# A minibinder against the LeuA allosteric domain

The target is a Planctomycetota protein containing the allosteric (dimerisation) domain of 2-isopropylmalate synthase, LeuA.

Target sequence: MALMNPDNPLFTIDAPPCRETVHAKIAAMGRELAPRQFQQAYERIYDLFELRGSIFAEEIEAIADEILAQPVIGWDLVSLKTTIGPNVLPAAMVVLISPDGKKTTAEAAGSSSTDAICQAITEATGIRIFLKDFNFSMFSSGTNALGQASITAEYHNRQVRTKACSIDMLQAVAKAYLMAINIVLDRIDRQLE

Starting binder: MSLEELIKNYNAAELAVVVRRIYREAEKIKGNSREFRELYEEFEETGDKEIAQRMLELYEELQ

Modelled complex:
């Protein structure tokens, strides 16, 4: 895998992000965010900058695209705990907020931490999707590099494709999987119109 | 495809989408109805398809 060019970041300590410059860059990428969506994007970009001291254009694009892909109404991820080890059955616990605002907690075991997370989300939401493909990649190197989980899932013979990013690989997986479920629920709702 | 046909194959989690939409649409027409609220609460506790069907029937009567 080829690394991103680390010598050409969009923002650095000498040229840090601010609301106006981040807004202009996102608009230059052809992405139009509502005010609330922009606030979410800016907070994530700023937090990533505070951690690393640099931000690449591809990372900003990925964050903006993730936010734009979210259905307006759906489940929200509050927390995720995993247990893994060489002699421990992989397990996950998730805390979600339902579309009605109710906190929901579920636990599951699985063959891997990824599998356990997906099973816990399935248990919490009651929606089962068939995961056809999963890929994870990093935008840069190091332990604080932003990564992106890409999922292809199937529900009633119709595909859903999602992407979510995080510096924590398992969180990116959970976010992408939950987004797929939210899209399925959004499709059901739109059929009622 | 009719809403009734779509509901036949839905599980409780899928039906929650239908029930939530019916409740909110009924609220727009009739305001805060005790009958719709009680059915909605019972559905949330049971996931019972018959409750969802009852809510649909009441909603169609408002149309």

All structures and binding effects here are computed from predicted complexes, and none has been measured.

## Around the binder's Y10

The first mutant combines L6M, Y10Q and E44D, and the modelled interface deteriorates sharply. In the parent, L6 grazes target Q191, Y10 lies against target I188 and hydrogen bonds to Q191, and E44 sits near the like charge of target D100. The mutant has no reliable pose. Losing the aromatic ring is a plausible cause, though the mutations cannot be separated.

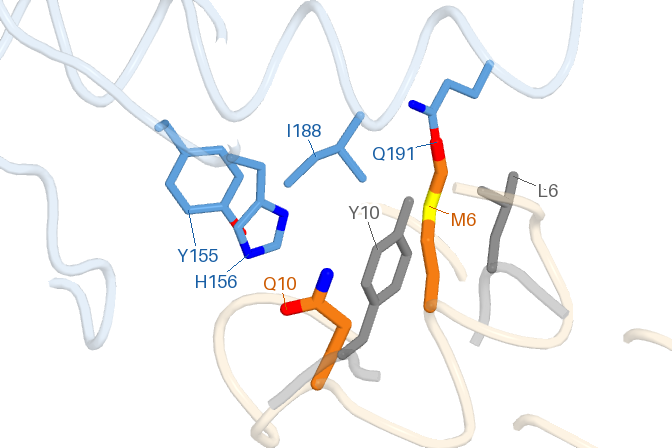
Y10Q and L6M near target Y155, H156, I188 and Q191, with old side chains gray, new ones orange and target residues blue. The close-ups each come from a single predicted structure, whose polar contacts are dashed; the text counts only contacts that most of the models share.

With Y10F, E27R and Y40A, predicted binding is essentially unchanged. F10 still covers target I188 but cannot hydrogen bond to Q191, A40 gives up the hydrogen bond to target D100, and position 27 stays out of contact. New interactions, including a salt bridge from binder R24 to target D189, may offset the losses. The parent is retained.

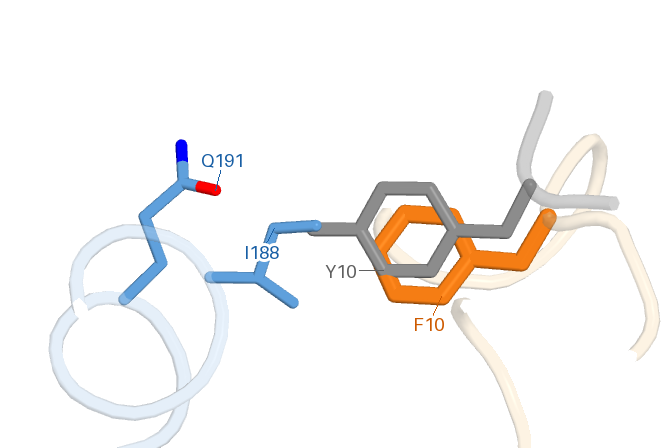
Y10F with target I188 and Q191.

## Helix 2 and the loop before it

V18I is predicted to improve binding. The valine rests on target L192, while isoleucine, one carbon larger, also reaches I188. Binder I22 now meets L192 too, and R21 settles against target D189. The extra carbon probably fills space between two hydrophobic target side chains. This mutant becomes the parent.

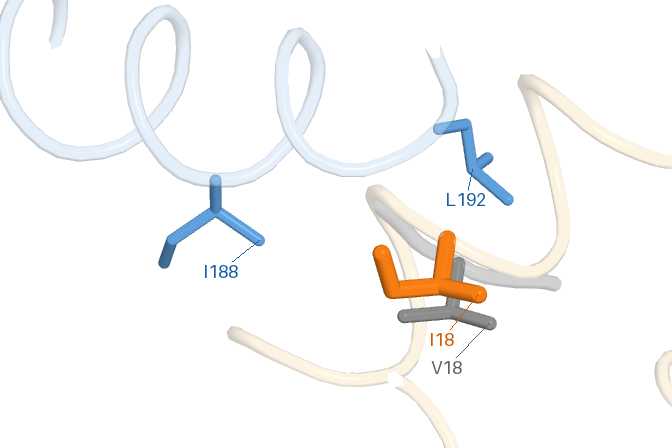
V18I with target I188 and L192.

Together, L6A, Y10W and E14Q are predicted to impair binding severely, leaving no dependable pose. They shorten the side chain near target Q191, enlarge the ring on I188, and neutralise the glutamate that hydrogen bonds to target Y155 and leans on I188. Either crowding or a weaker hydrogen bond could contribute.

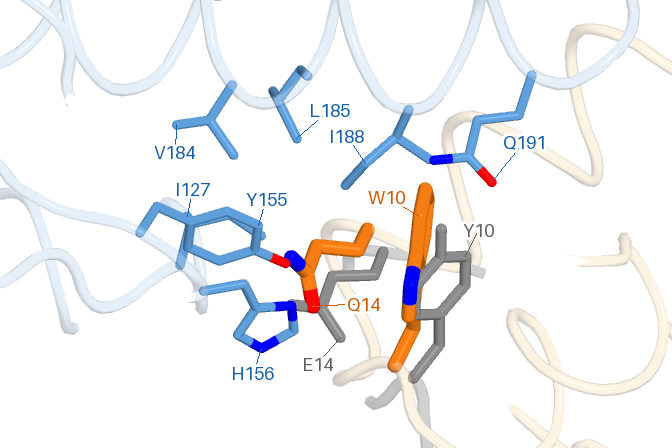
Y10W and E14Q laid onto the parent's pose, near target Y155, H156, I188 and Q191.

Y10L alone is predicted to bind more weakly. The tyrosine lies on target I188, whereas the leucine mutant cannot be placed with confidence. Since phenylalanine was tolerated, this position seems to need a flat ring as well as hydrophobicity.

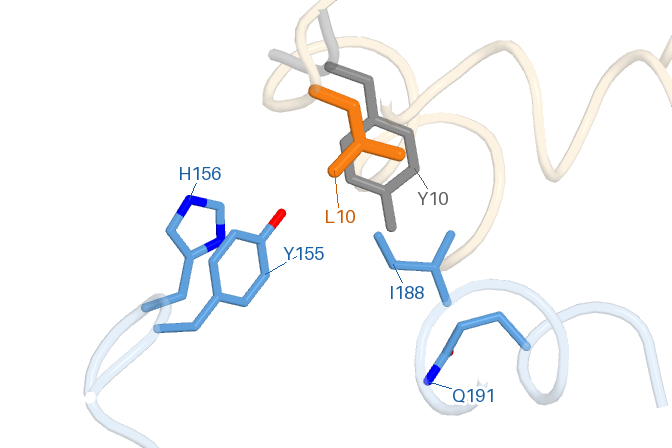
Y10L with target Y155, H156, I188 and Q191.

The modelled interface also deteriorates with I29L. Neither residue makes a lasting contact with the target, yet binder L3, A13 and V17 lose their packing on target L192, I127 and I188, respectively, while Y10 picks up target H156. The helices may shift, but the contacts do not show why.

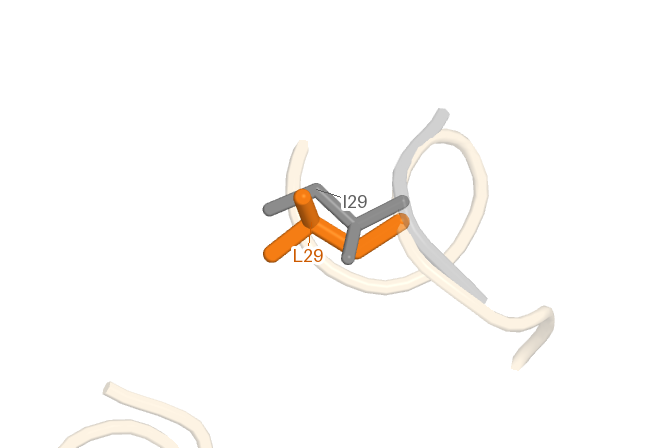
I29L, with no target residue close enough to be drawn.

V17H is predicted to bind far more weakly. The valine nestles among target L185, I188 and D189, and with histidine no convincing complex emerges. A larger, polar ring probably cannot fit this close approach between helices.

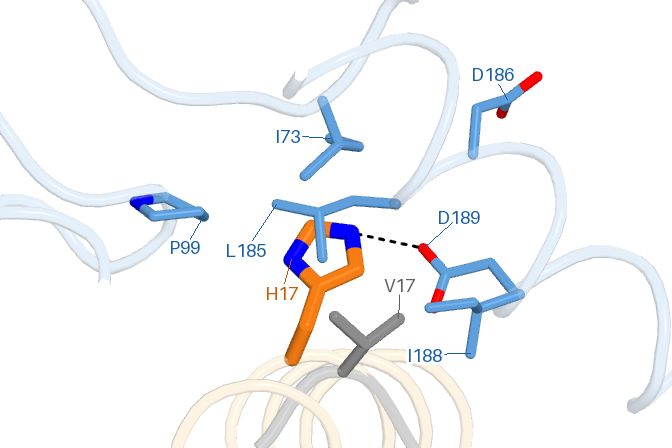
V17H with target I73, P99, L185, I188 and D189.

Combining Y10F, E57R and Q63R leaves the modelled interface about as good as the parent's. F10 preserves the contact with target I188, again suggesting that the hydroxyl is dispensable. Position 57 remains out of contact, the binder's terminal R63 gains a hydrogen bond to the backbone of target L192, and binder L6 packs against target Q191. With no net benefit, the V18I parent stays.

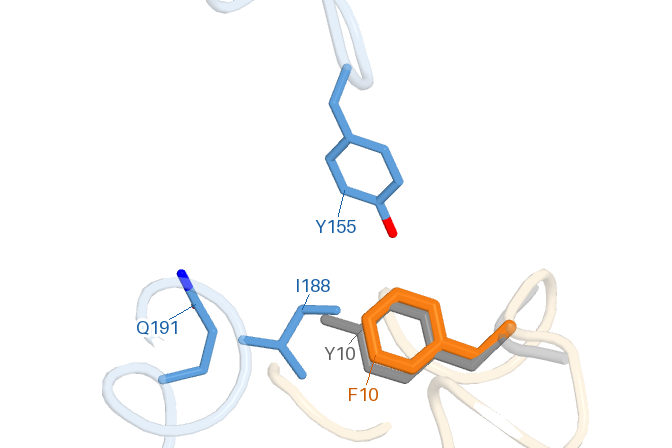
Y10F with target Y155, I188 and Q191.

## The face of helix 2 and its neighbours

The mutant carrying I18F, R21K and Y40K is predicted to impair binding. F18 keeps target L192 but loses I188, the contact that isoleucine had added. K21 retains the packing and the salt bridges to target D189 and E193, but lacks arginine's hydrogen bond to the D189 backbone. Position 40 has no stable contact before or after, so the losses at 18 and 21 are the likelier causes.

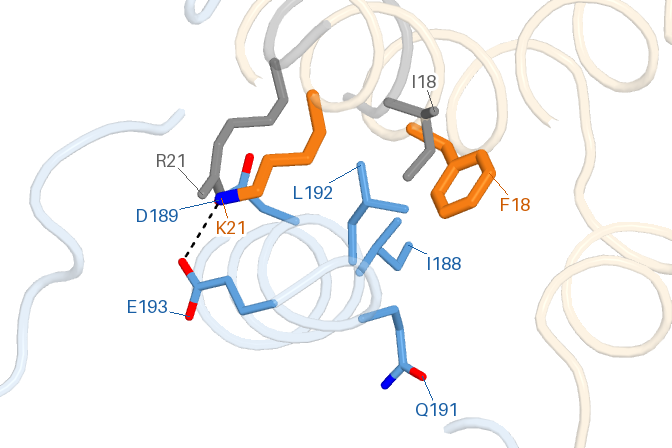
R21K and I18F with target I188, D189, L192 and E193.

For V17I, the prediction is weaker binding. Isoleucine keeps target I188 and D189 but trades L185 for I73, and binder I22 comes away from target L192. Taken with V17H, this suggests a site already filled by valine, where extra bulk displaces the helix.

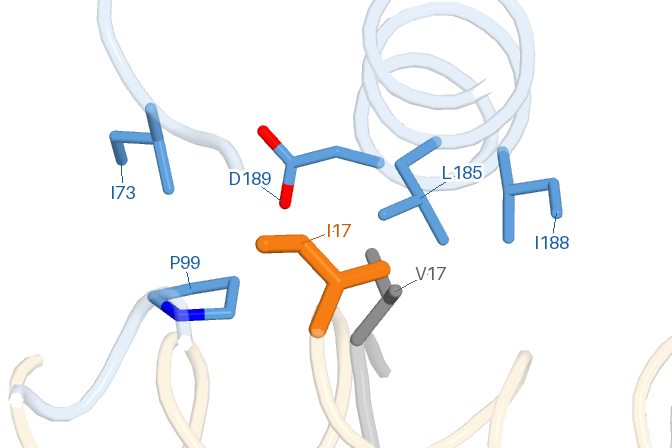
V17I with target I73, P99, L185, I188 and D189.

E14P makes the modelled interface deteriorate drastically, and no reliable pose remains. Proline cannot reproduce the glutamate's hydrogen bond to target Y155 and is unlikely to match its packing on I188. It may also disturb the start of helix 2.

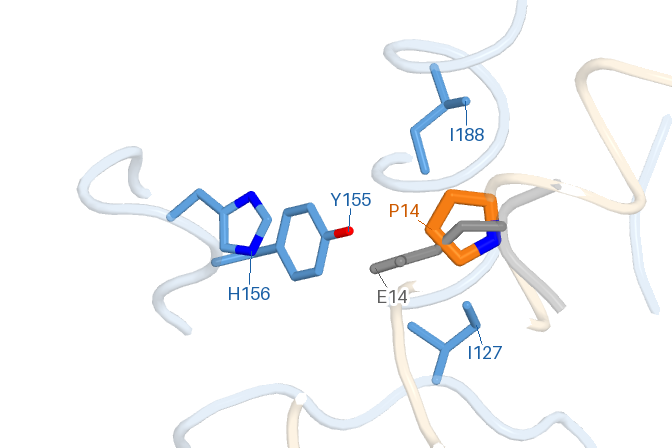
E14P laid onto the parent's pose, near target I127, Y155, H156 and I188.

The combination of L3V, N11E and I18V is predicted to bind much more weakly. In the parent, L3 touches target L192, N11 hydrogen bonds to the backbone of target G126, and I18 spans I188 and L192. The mutant's placement is uncertain. Because the starting design docks with V18, the shorter residue at 3 or the loss of the amide at 11 probably adds to the damage.

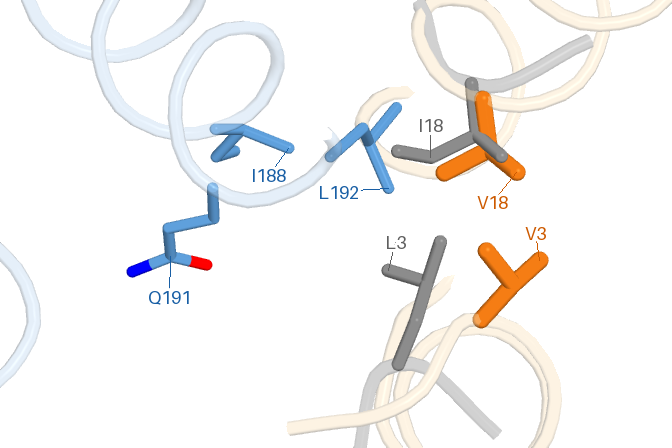
I18V and L3V with target I188, Q191 and L192.

I18M is predicted to impair binding greatly. Isoleucine's fit against target I188 and L192 gives way to a complex that cannot be modelled confidently. Methionine is hydrophobic but longer and more flexible, so a compact, branched shape appears to matter here.

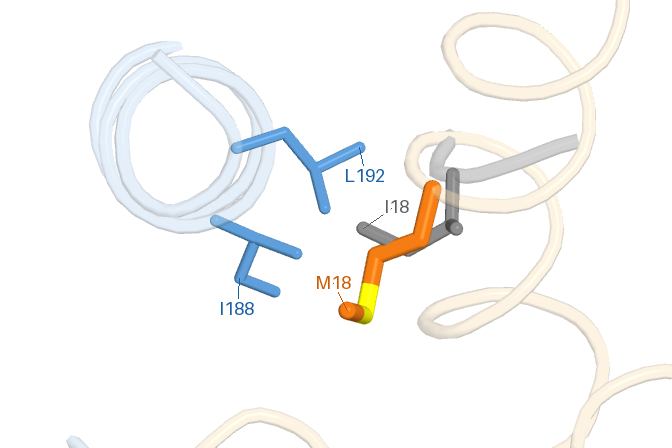
I18M with target I188 and L192.

With E14M, the modelled interface deteriorates badly, again without a trustworthy pose. Methionine suits a helix and could in principle pack on target I188, but it has no carboxylate to offer target Y155. That group is missing in every substitution tried at 14, which points to the hydrogen bond as an anchor.

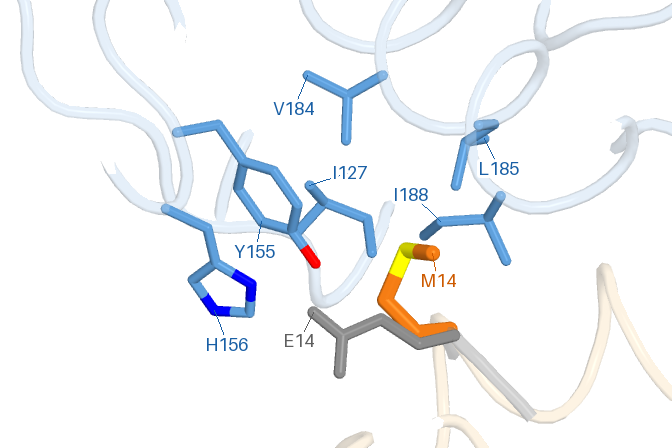
E14M laid onto the parent's pose, near target I127, Y155, H156 and I188.

## Helix 1 and the adjoining loop

The mutant with E4M, L6K and Y40A is predicted to bind much more tightly. Where L6 only brushes target Q191, K6 hydrogen bonds to it, and binder Y59 now packs against target L192. Positions 4 and 40 have no persistent target contact in either design. Lysine's long, polar side chain suits an exposed glutamine and is the most direct explanation, but no mutant isolates it. All three mutations pass into the new parent.

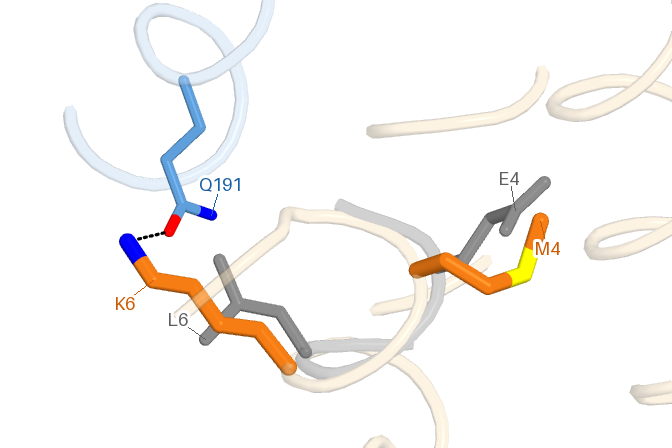
L6K and E4M with target Q191.

N11L is predicted to impair binding heavily, and the pose becomes uncertain. The asparagine hydrogen bonds to the backbone of target G126, which a leucine side chain cannot do. That bond probably holds the binder's loop in register.

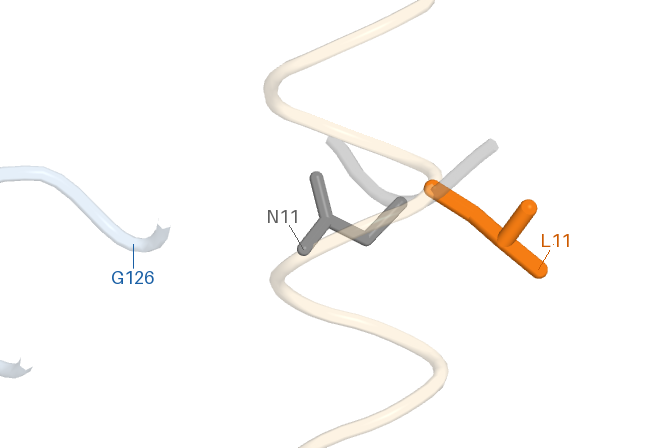
N11L laid onto the parent's pose, near target G126.

When L3F, Y10L and R24K are combined, the modelled interface deteriorates steeply. The parent's L3 rests on target Q191 and L192, Y10 covers I188 and hydrogen bonds to Q191, and R24 pairs with target D189. The mutant yields no credible pose. Y10L was already unfavourable alone in an earlier parent, so the other two mutations cannot be judged.

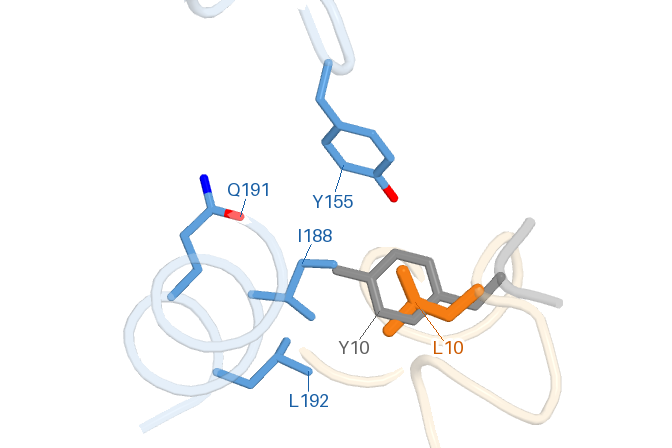
Y10L with target Y155, I188, Q191 and L192.

## What the target wants

The best design carries E4M, L6K, V18I and Y40A. It has a confidently modelled interface and is predicted to bind far more tightly than the start.

Final binder: MSLMEKIKNYNAAELAVIVRRIYREAEKIKGNSREFRELAEEFEETGDKEIAQRMLELYEELQ

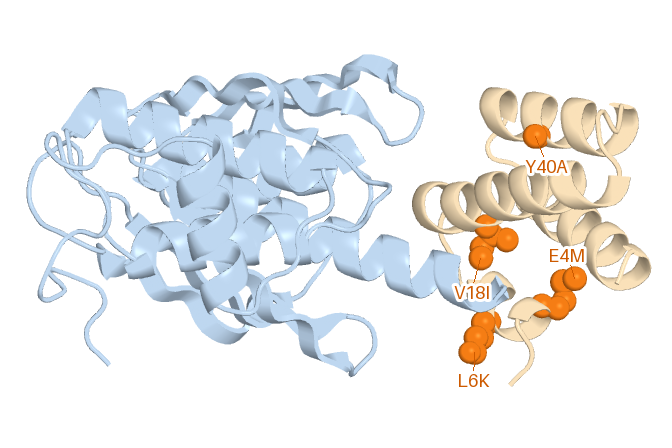
The final complex, with the target pale blue, the binder pale orange and the side chains that differ from the start as orange spheres.

The predictions favor closely fitted hydrophobic side chains along the target helix bearing L185, I188 and L192. On the binder, that means valine at 17, isoleucine at 18 and a tyrosine or phenylalanine ring at 10. Binder L3, I22 and Y59 complete the packing around target L192, and A13 lies against target G126 and I127.

Around this core, the models favor specific polar partners: binder N11 for the backbone of target G126, E14 for target Y155, and probably K6 for target Q191. Binder R21 and R24 pair with target D189, and R20 with target D100, though none of these arginines was tested alone. Binder position 40 can be as small as alanine.

The predictions argue against extra bulk at 17, methionine and probably phenylalanine at 18, leucine at 10, and nonpolar replacements at 11 or 14. They also warn against treating residues outside the interface as free to change, since even I29L loosens the modelled packing.